Engineer: The target is a bacterial HTH merR-type domain-containing protein, with this sequence: MDQKQVFTTGEVAGLLHIHQTTVIDWAKKGFVKSYRTPGGHRRIEKESLLMFLHCHKMPIPAELESRNKPAENPALLEHRRPHIIR

The starting binder is a nanobody, numbered sequentially along its chain: QVQLVESVGGLVQPGDSLRLSCAASGPNFRIDESAWFRQVPGKEREFVSHITWNGKTRYADSVEGRFTISRDSAKRTVYLQMNTLAPEDTAAYYCAAAYTDDGSRRSTGSKASWGQGTLVTVSS

Predicted complex (target, then binder):
């Protein structure tokens, strides 16, 4: 099941092969949407991260790809109504 | 549940302006971010413009100074004002949005939608 919707800054750094401090900086500057847990750890929202990666022409790791890629099959976008449970 | 519909593009001449719109419809949502991309057939989709969740705007170098992204939260619409169009701007233009579904009892985070695209042709 690879429908994870939030990632830690360490997980993002690992997936993109960059330093965690870079991911933290993106979040602090508001380039990607994030929130903090009660323990103080930051969670990066998947769809905002994907938007950022698309907007900067960065490679999208397979772990972050949705089941259907954006804009490569317009007919599938009509069926991409999210069914978020919980 | 959020559907994005781009305005009809068009055929224009070099130097013309054109404004694209992308309207989001559906119940109980908030648009967090919007972006525009374009694609020339046979080439990779390229970034055009982005407006972030906190209102920052960014543009591809090839359009900066000519294109402007804006949004109207009351109409749930994002716009791309394209000035000084050149044949190199000919492409299919796509809008994208990341949004939060505020009205669902089971809403659990951000979601995304992409438009179907609209063709802009700048004659040579």
């Amino acid at each position: 099941m690879d429908q994870k919707q939030v990632f830690t800054t360490g997980e993002v750094a690992g997936l993109l092969h960059i330093h965690q401090t870079t991911v933290i900086d993106w979040a602090k500057k508001g380039f990607v949407k994030s929130y903090r847990t009660p323990g103080g750890h930051r969670r990066i929202e998947k769809e905002s991260l994907l938007m950022f990666l698309h907007c900067h022409k960065m490679p999208i790791p397979a772990e972050l790809e949705s089941r259907n890629k954006p804009a490569e099959n317009p007919a599938l976008l009509e069926h991409r109504r999210p069914h978020i449970i919980r | 549940q959020v559907q994005l519909v781009e305005s009809v593009g068009g055929l224009v001449q070099p130097g013309d302006s054109l404004r694209l719109s992308c309207a989001a419809s559906g119940p109980n949502f908030r648009i967090d971010e919007s972006a525009w991309f374009r694609q020339v057939p046979g080439k990779e989709r390229e970034f055009v413009s982005h407006i972030t969740w906190n209102g920052k705007t960014r543009y591809a170098d090839s359009v900066e100074g000519r294109f402007t992204i804006s949004r109207d939260s009351a109409k749930r619409t994002v716009y791309l004002q394209m000035n000084t169009l050149a044949p190199e701007d000919t492409a299919a233009y796509y809008c994208a949005a990341a949004y939060t579904d505020d009205g669902s009892r089971r809403s659990t985070g951000s979601k995304a939608s992409w438009g179907q695209g609209t063709l802009v042709t700048v004659s040579s």

How does it sit?

Analyst: Every structure and binding effect here is inferred by computation, not measured. The binder's Ala35, Phe37, Phe47 and His50 cover a target helix bearing Met51, His54 and Cys55. In CDR1, Asp32 forms a salt bridge with target Lys33, and Glu33 hydrogen-bonds to target Ser48. CDR2 lies along the target's Lys29 to Lys33 and reaches His56, while CDR3 rests against target Glu47.

Engineer: Is the T52I mutant predicted to improve on the starting design?

Analyst: No, it is a large step backward. Thr52 in CDR2 only grazes target Gly30, yet with isoleucine the binder has no reliable predicted placement. So slight a contact does not explain the loss, though the small polar side chain may help shape the loop.

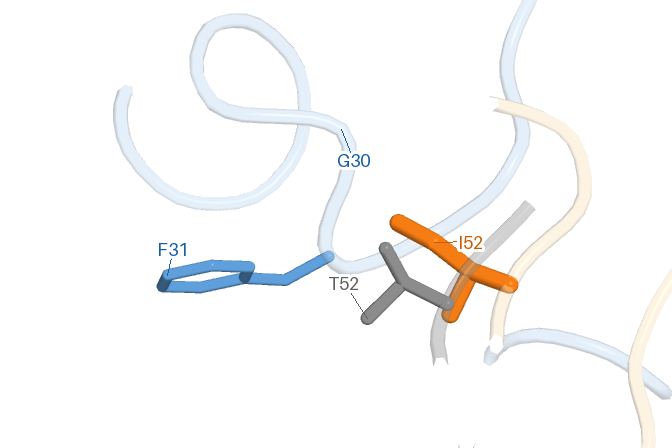
T52I near target Gly30 and Phe31, with the old side chain gray, the new one orange and target residues blue. These views use one predicted model apiece and draw its polar contacts as dashes; the text goes by what most predictions agree on, which may be fewer bonds.

Engineer: Rate D32A for predicted binding: helps, hurts, or neutral?

Analyst: It hurts badly. Alanine removes the CDR1 carboxylate that pairs with target Lys33, and no dependable binding arrangement emerges. That charge pair probably helps anchor the loop.

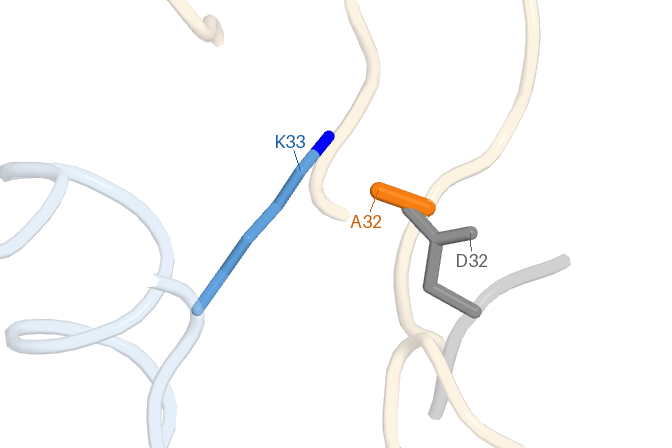
D32A beside target Lys33.

Engineer: Is predicted binding gained or reduced with K56L?

Analyst: Gained, and this mutant becomes the running best. Lys56 in CDR2 lies against target Phe31, whereas leucine contacts both Phe31 and Gly30. A branched hydrocarbon plausibly suits this aromatic patch better than a flexible, charged chain. The gain comes although binder Trp53 and Asn54 stop packing against Gly30, and binder Asp32 loses its packing on target Lys33 while keeping the salt bridge.

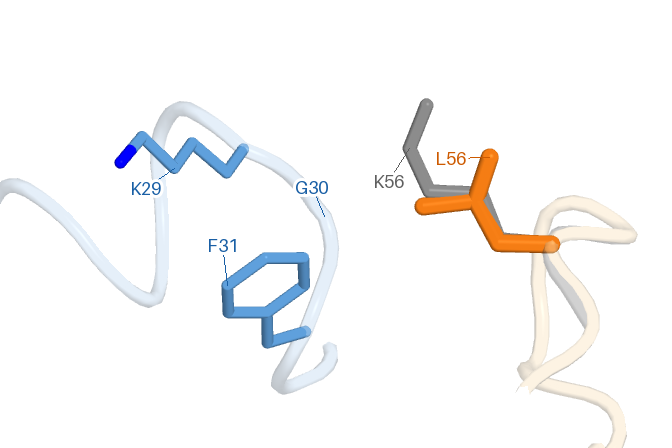
K56L near target Lys29, Gly30 and Phe31, with the old binder laid onto the new pose.

Engineer: Suppose someone adds D32T to that design. Would it be a predicted upgrade?

Analyst: No, a downgrade. The salt bridge to target Lys33 gives way to a glancing touch, and the binder shifts. Removing the acid ends a close approach to the like-charged target Glu45, and binder Arg105 and Ser107 find new contacts, but these do not compensate. As with alanine, the missing negative charge is the likely cost.

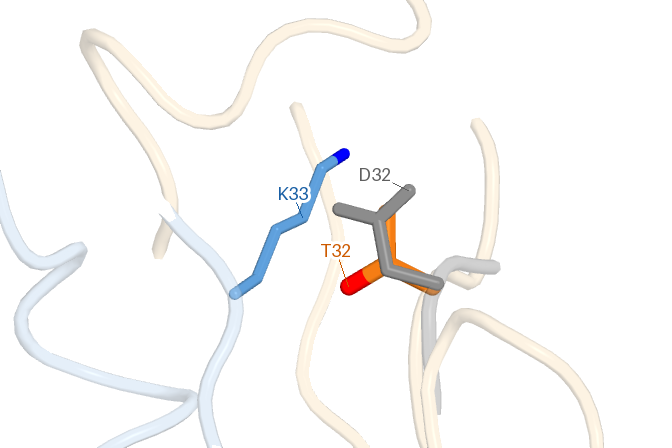
D32T beside target Lys33.

Engineer: Is N54Y expected to make the binder stick better?

Analyst: No, predicted binding worsens. In the running best, Asn54 of CDR2 just brushes target Lys29 and Gly30. Tyrosine lies against Gly30 and hydrogen-bonds to the target's Ser34 backbone, but the binder moves and its Trp53 loses a hydrogen bond to the Gly30 backbone. Binder Ala92 also parts from target Leu76. The large ring seems to displace more than it contributes.

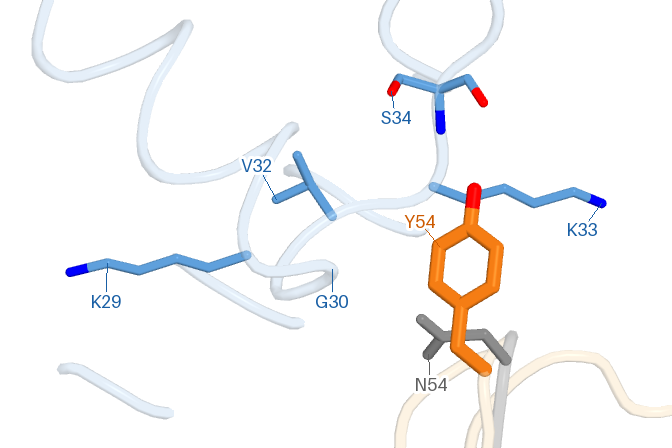
N54Y among target Lys29, Gly30, Val32, Lys33 and Ser34.

Engineer: Is A112L predicted to improve on the running best?

Analyst: Yes, an improvement, and it is carried forward with K56L. Ala112 in CDR3 touches target Glu47 and makes a backbone hydrogen bond to target Asn68. Leucine instead settles against target Met51. Methionine offers a pliable, nonpolar surface, and covering more of it probably outweighs the contacts given up.

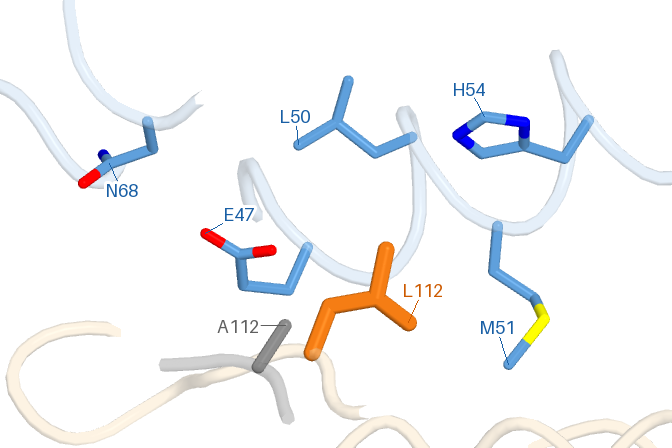
A112L with target Glu47, Leu50, Met51, His54 and Asn68.

Engineer: Does S107G help, hurt, or come out neutral in the predictions?

Analyst: Neutral, so serine stays. Neither residue holds a lasting contact with the target from this CDR3 position. Binder Ser110 gains a backbone hydrogen bond to target Gln5, without evident benefit.

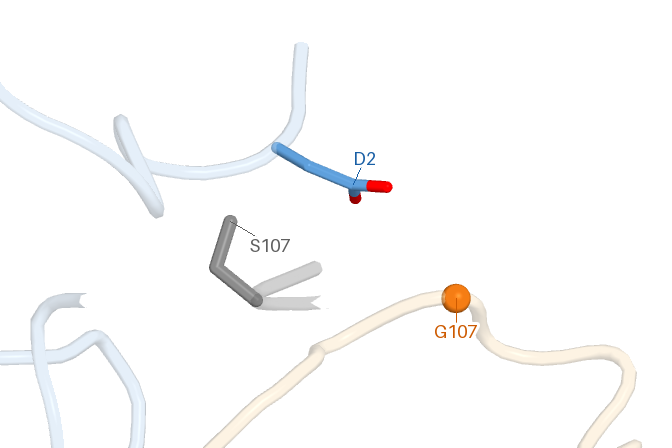
S107G and target Asp2, with the old binder superimposed on the new pose.

Engineer: Is computed binding gained or reduced with R106S?

Analyst: Neither; it is essentially unchanged, and the substitution is left out. Arg106 in CDR3 has no consistent partner on the target, nor does serine. Its length and positive charge appear to matter little here.

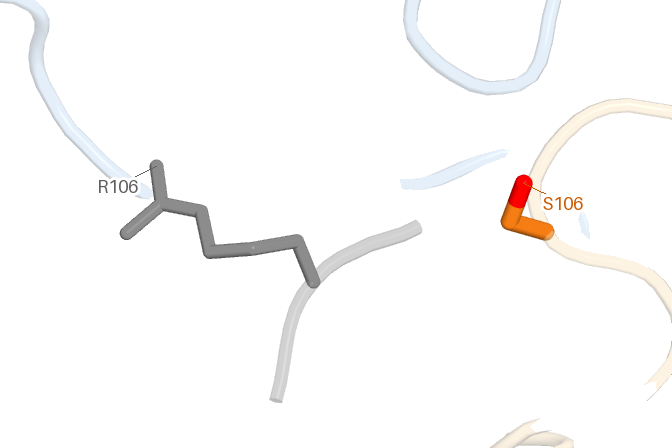
R106S, with the old binder laid onto the new pose and no target residue near enough to draw.

Engineer: Suppose someone swaps in A97F. Would modelled binding get an upgrade?

Analyst: No, more of a wash, and alanine stays. Ala97 in CDR3 only skims target Met51, and the much larger phenylalanine does no more. The binder shifts and its Leu112 reaches target Leu50, but the ring itself finds no close fit on the target.

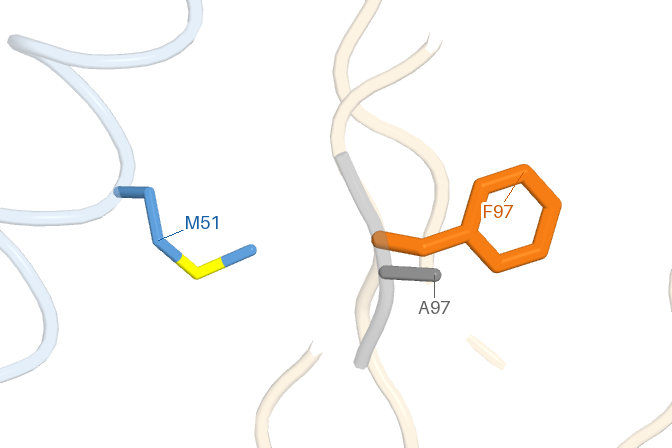
A97F near target Met51.

Engineer: Does E33M make the binder stick better in the predictions?

Analyst: No, it makes predicted binding far worse. Glu33 in CDR1 both rests against target Ser48 and hydrogen-bonds to it. With methionine, the binder cannot be placed with confidence. Methionine has similar reach but is a poor hydrogen-bond acceptor, which suggests that this spot needs a polar partner for the serine.

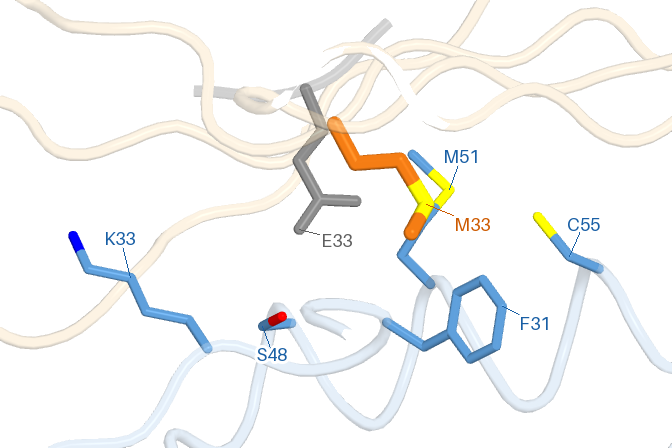
E33M with target Phe31, Lys33, Ser48, Met51 and Cys55.

Engineer: Is the K111R mutant a predicted improvement on the running best?

Analyst: No, roughly equal, so lysine remains. Both positive side chains at this CDR3 position make only marginal contact with target Glu47, and neither forms a salt bridge. Binder Gln39 loses its contact with target Leu77 at no apparent cost.

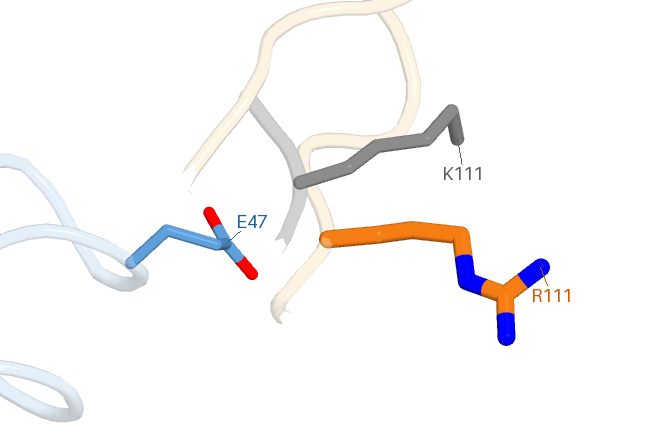
K111R beside target Glu47.

Engineer: Rate the computed effect of R58I: helps, hurts, or neutral?

Analyst: Neutral, and it is not kept. Arg58 in CDR2 hydrogen-bonds to the target's Cys55 backbone and to His56, and also lies against that histidine. Isoleucine trades all this for contact with target Phe31, while the binder shifts and its Leu112 meets target Leu50. New nonpolar packing may offset the lost hydrogen bonds.

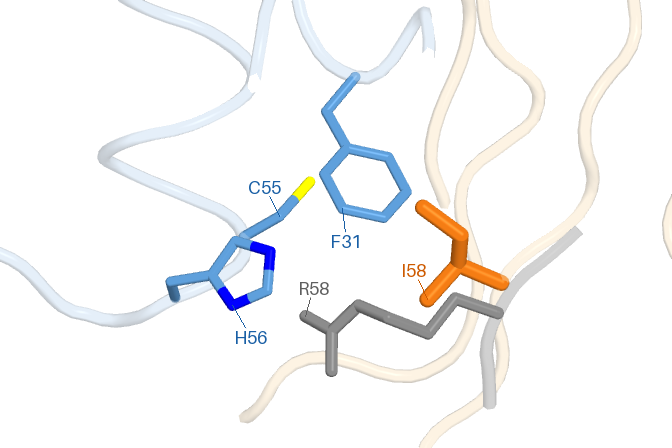
R58I with target Phe31, Cys55 and His56.

Engineer: And with R58Y, is predicted binding gained or reduced?

Analyst: Reduced. Tyrosine likewise exchanges the arginine's contacts for target Phe31, and binder Leu112 again reaches target Leu50. This time, though, binder Leu56 loses its hold on Phe31. Since isoleucine gives up the same hydrogen bonds without a net penalty, the likelier trouble is that the bulky ring competes with Leu56 for one patch.

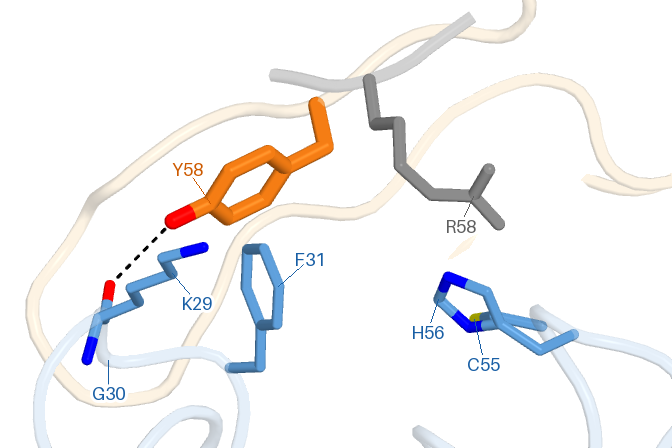
R58Y with target Lys29, Gly30, Phe31, Cys55 and His56.

Engineer: Would swapping in L112Y be an upgrade for modelled binding?

Analyst: No, it is a wash, and leucine stays. Leu112 contacts target Met51, while tyrosine spreads across Leu50, Met51 and His54 of that helix. However, the binder repositions and its Ala35 comes away from Met51. Wider coverage at one position may be cancelled by a looser fit at another.

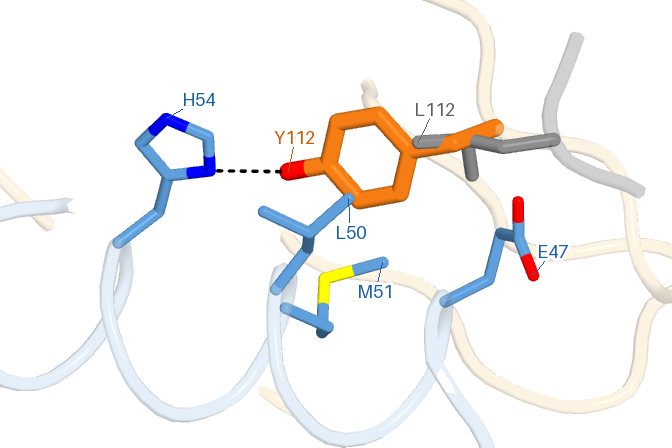
L112Y with target Glu47, Leu50, Met51 and His54.

Engineer: Should S107A be expected to make the binder stick better?

Analyst: No, predicted binding stays about where it is, and the running best stands. Alanine, like serine, makes no persistent target contact, so the hydroxyl seems dispensable. Binder Leu112 picks up target Leu50, again with no overall gain.

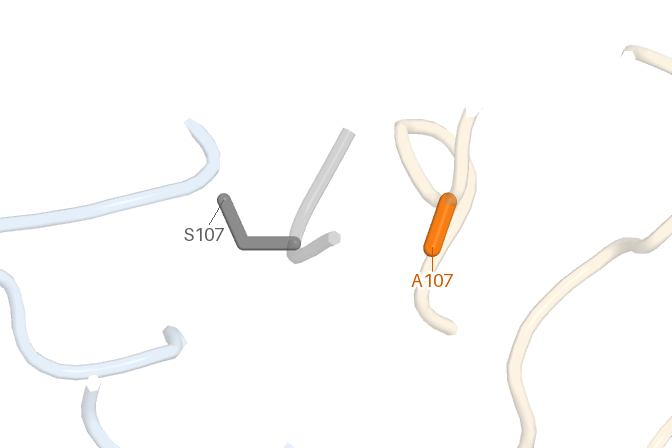
S107A, with the old binder overlaid on the new pose and no target residue close enough to show.

Engineer: Is A98V predicted to be an improvement on the running best?

Analyst: Yes, and it joins K56L and A112L. Ala98 in CDR3 sits against target Glu47; valine keeps that contact and adds target Met51. The binder shifts, bringing its Leu112 onto target Leu50. That contact also appears in mutants that do not improve, so valine's modest extra bulk against the methionine is the more plausible cause.

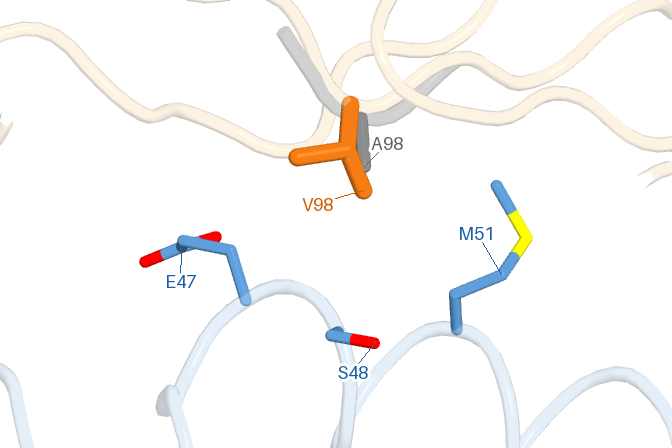
A98V with target Glu47, Ser48 and Met51.

Engineer: How does A35Y rate in the predictions: helps, hurts, or neutral?

Analyst: It hurts greatly. Ala35 in CDR1 fits against target Met51. Tyrosine touches both Met51 and Cys55, but the binder is displaced: its Glu33 no longer packs against target Ser48, and its Glu44 loses a salt bridge to target Lys57. New contacts from binder Phe37, Gln39 and Arg45 do not rescue it. There is probably too little room here for a ring.

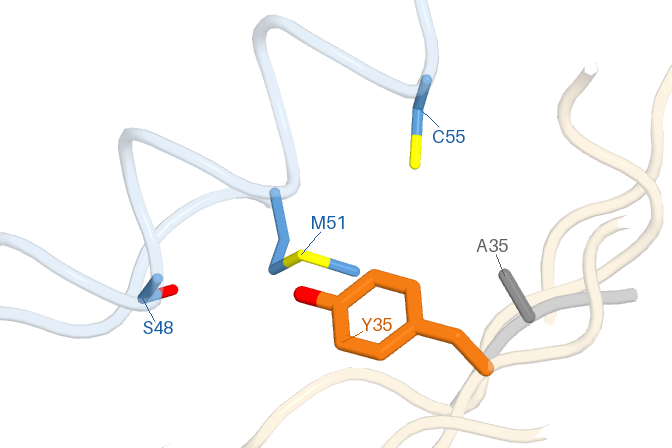
A35Y with target Ser48, Met51 and Cys55.

Engineer: Is modelled binding gained or reduced with T108H?

Analyst: Neither, so threonine is retained. Thr108 in CDR3 has no stable contact with the target, and histidine merely grazes target Gln5 as the pose changes. Such a light touch seems to add little.

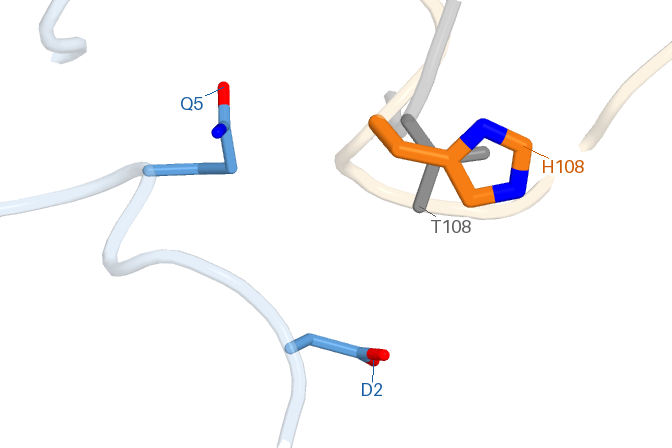
T108H near target Asp2 and Gln5.

Engineer: Suppose S107G goes in now that Val98 is present. Would that be a predicted upgrade?

Analyst: No, a wash again, and it is not adopted. Serine has no regular target partner, while glycine brushes target Gln5, Val6 and Glu45 in a shifted pose. Binder Arg106 meets target Tyr35 and binder Ser110 meets target Glu47, but binder Arg30 nears the like-charged target Lys33. These changes may balance out.

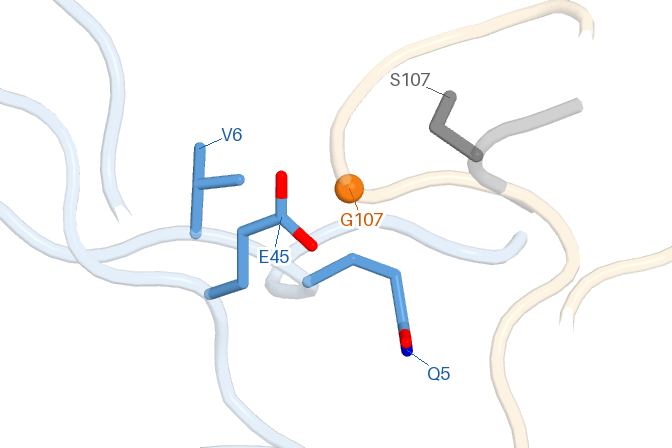
S107G near target Gln5, Val6 and Glu45, with the old binder laid onto the new pose.

Engineer: Which design comes out best overall?

Analyst: The one carrying K56L, A98V and A112L. It is predicted to bind far better than the start, with a confidently modelled interface. Its sequence is: QVQLVESVGGLVQPGDSLRLSCAASGPNFRIDESAWFRQVPGKEREFVSHITWNGLTRYADSVEGRFTISRDSAKRTVYLQMNTLAPEDTAAYYCAAVYTDDGSRRSTGSKLSWGQGTLVTVSS

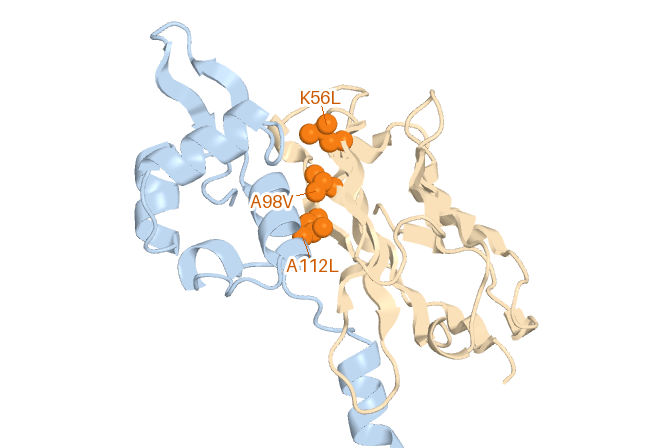
The whole final complex, with the target pale blue, the binder pale orange and side chains that differ from the start as orange spheres.

Engineer: What does this target want from a binder?

Analyst: The predictions favor moderately sized aliphatic side chains on two patches. Binder Leu56 covers target Gly30 and Phe31, while binder Val98 and Leu112 close around target Met51. Along that helix, the binder keeps a small Ala35 and the rings of Phe37, Phe47, His50 and Trp114, though no substitution tests those rings.

They also favor keeping the polar anchors: binder Asp32 for target Lys33, binder Glu33 for target Ser48, and probably the hydrogen bond from binder Trp53 to the target's Gly30 backbone. Binder Arg58 suits target Cys55 and His56, although isoleucine does about as well through different contacts.

On the binder, they argue against removing either CDR1 acid, replacing Thr52 with isoleucine, or putting tyrosine at 35, 54 or 58. The substitutions at 97, 106 to 108 and 111 make little difference. Added bulk is favored where it extends nonpolar packing and leaves the anchors in place.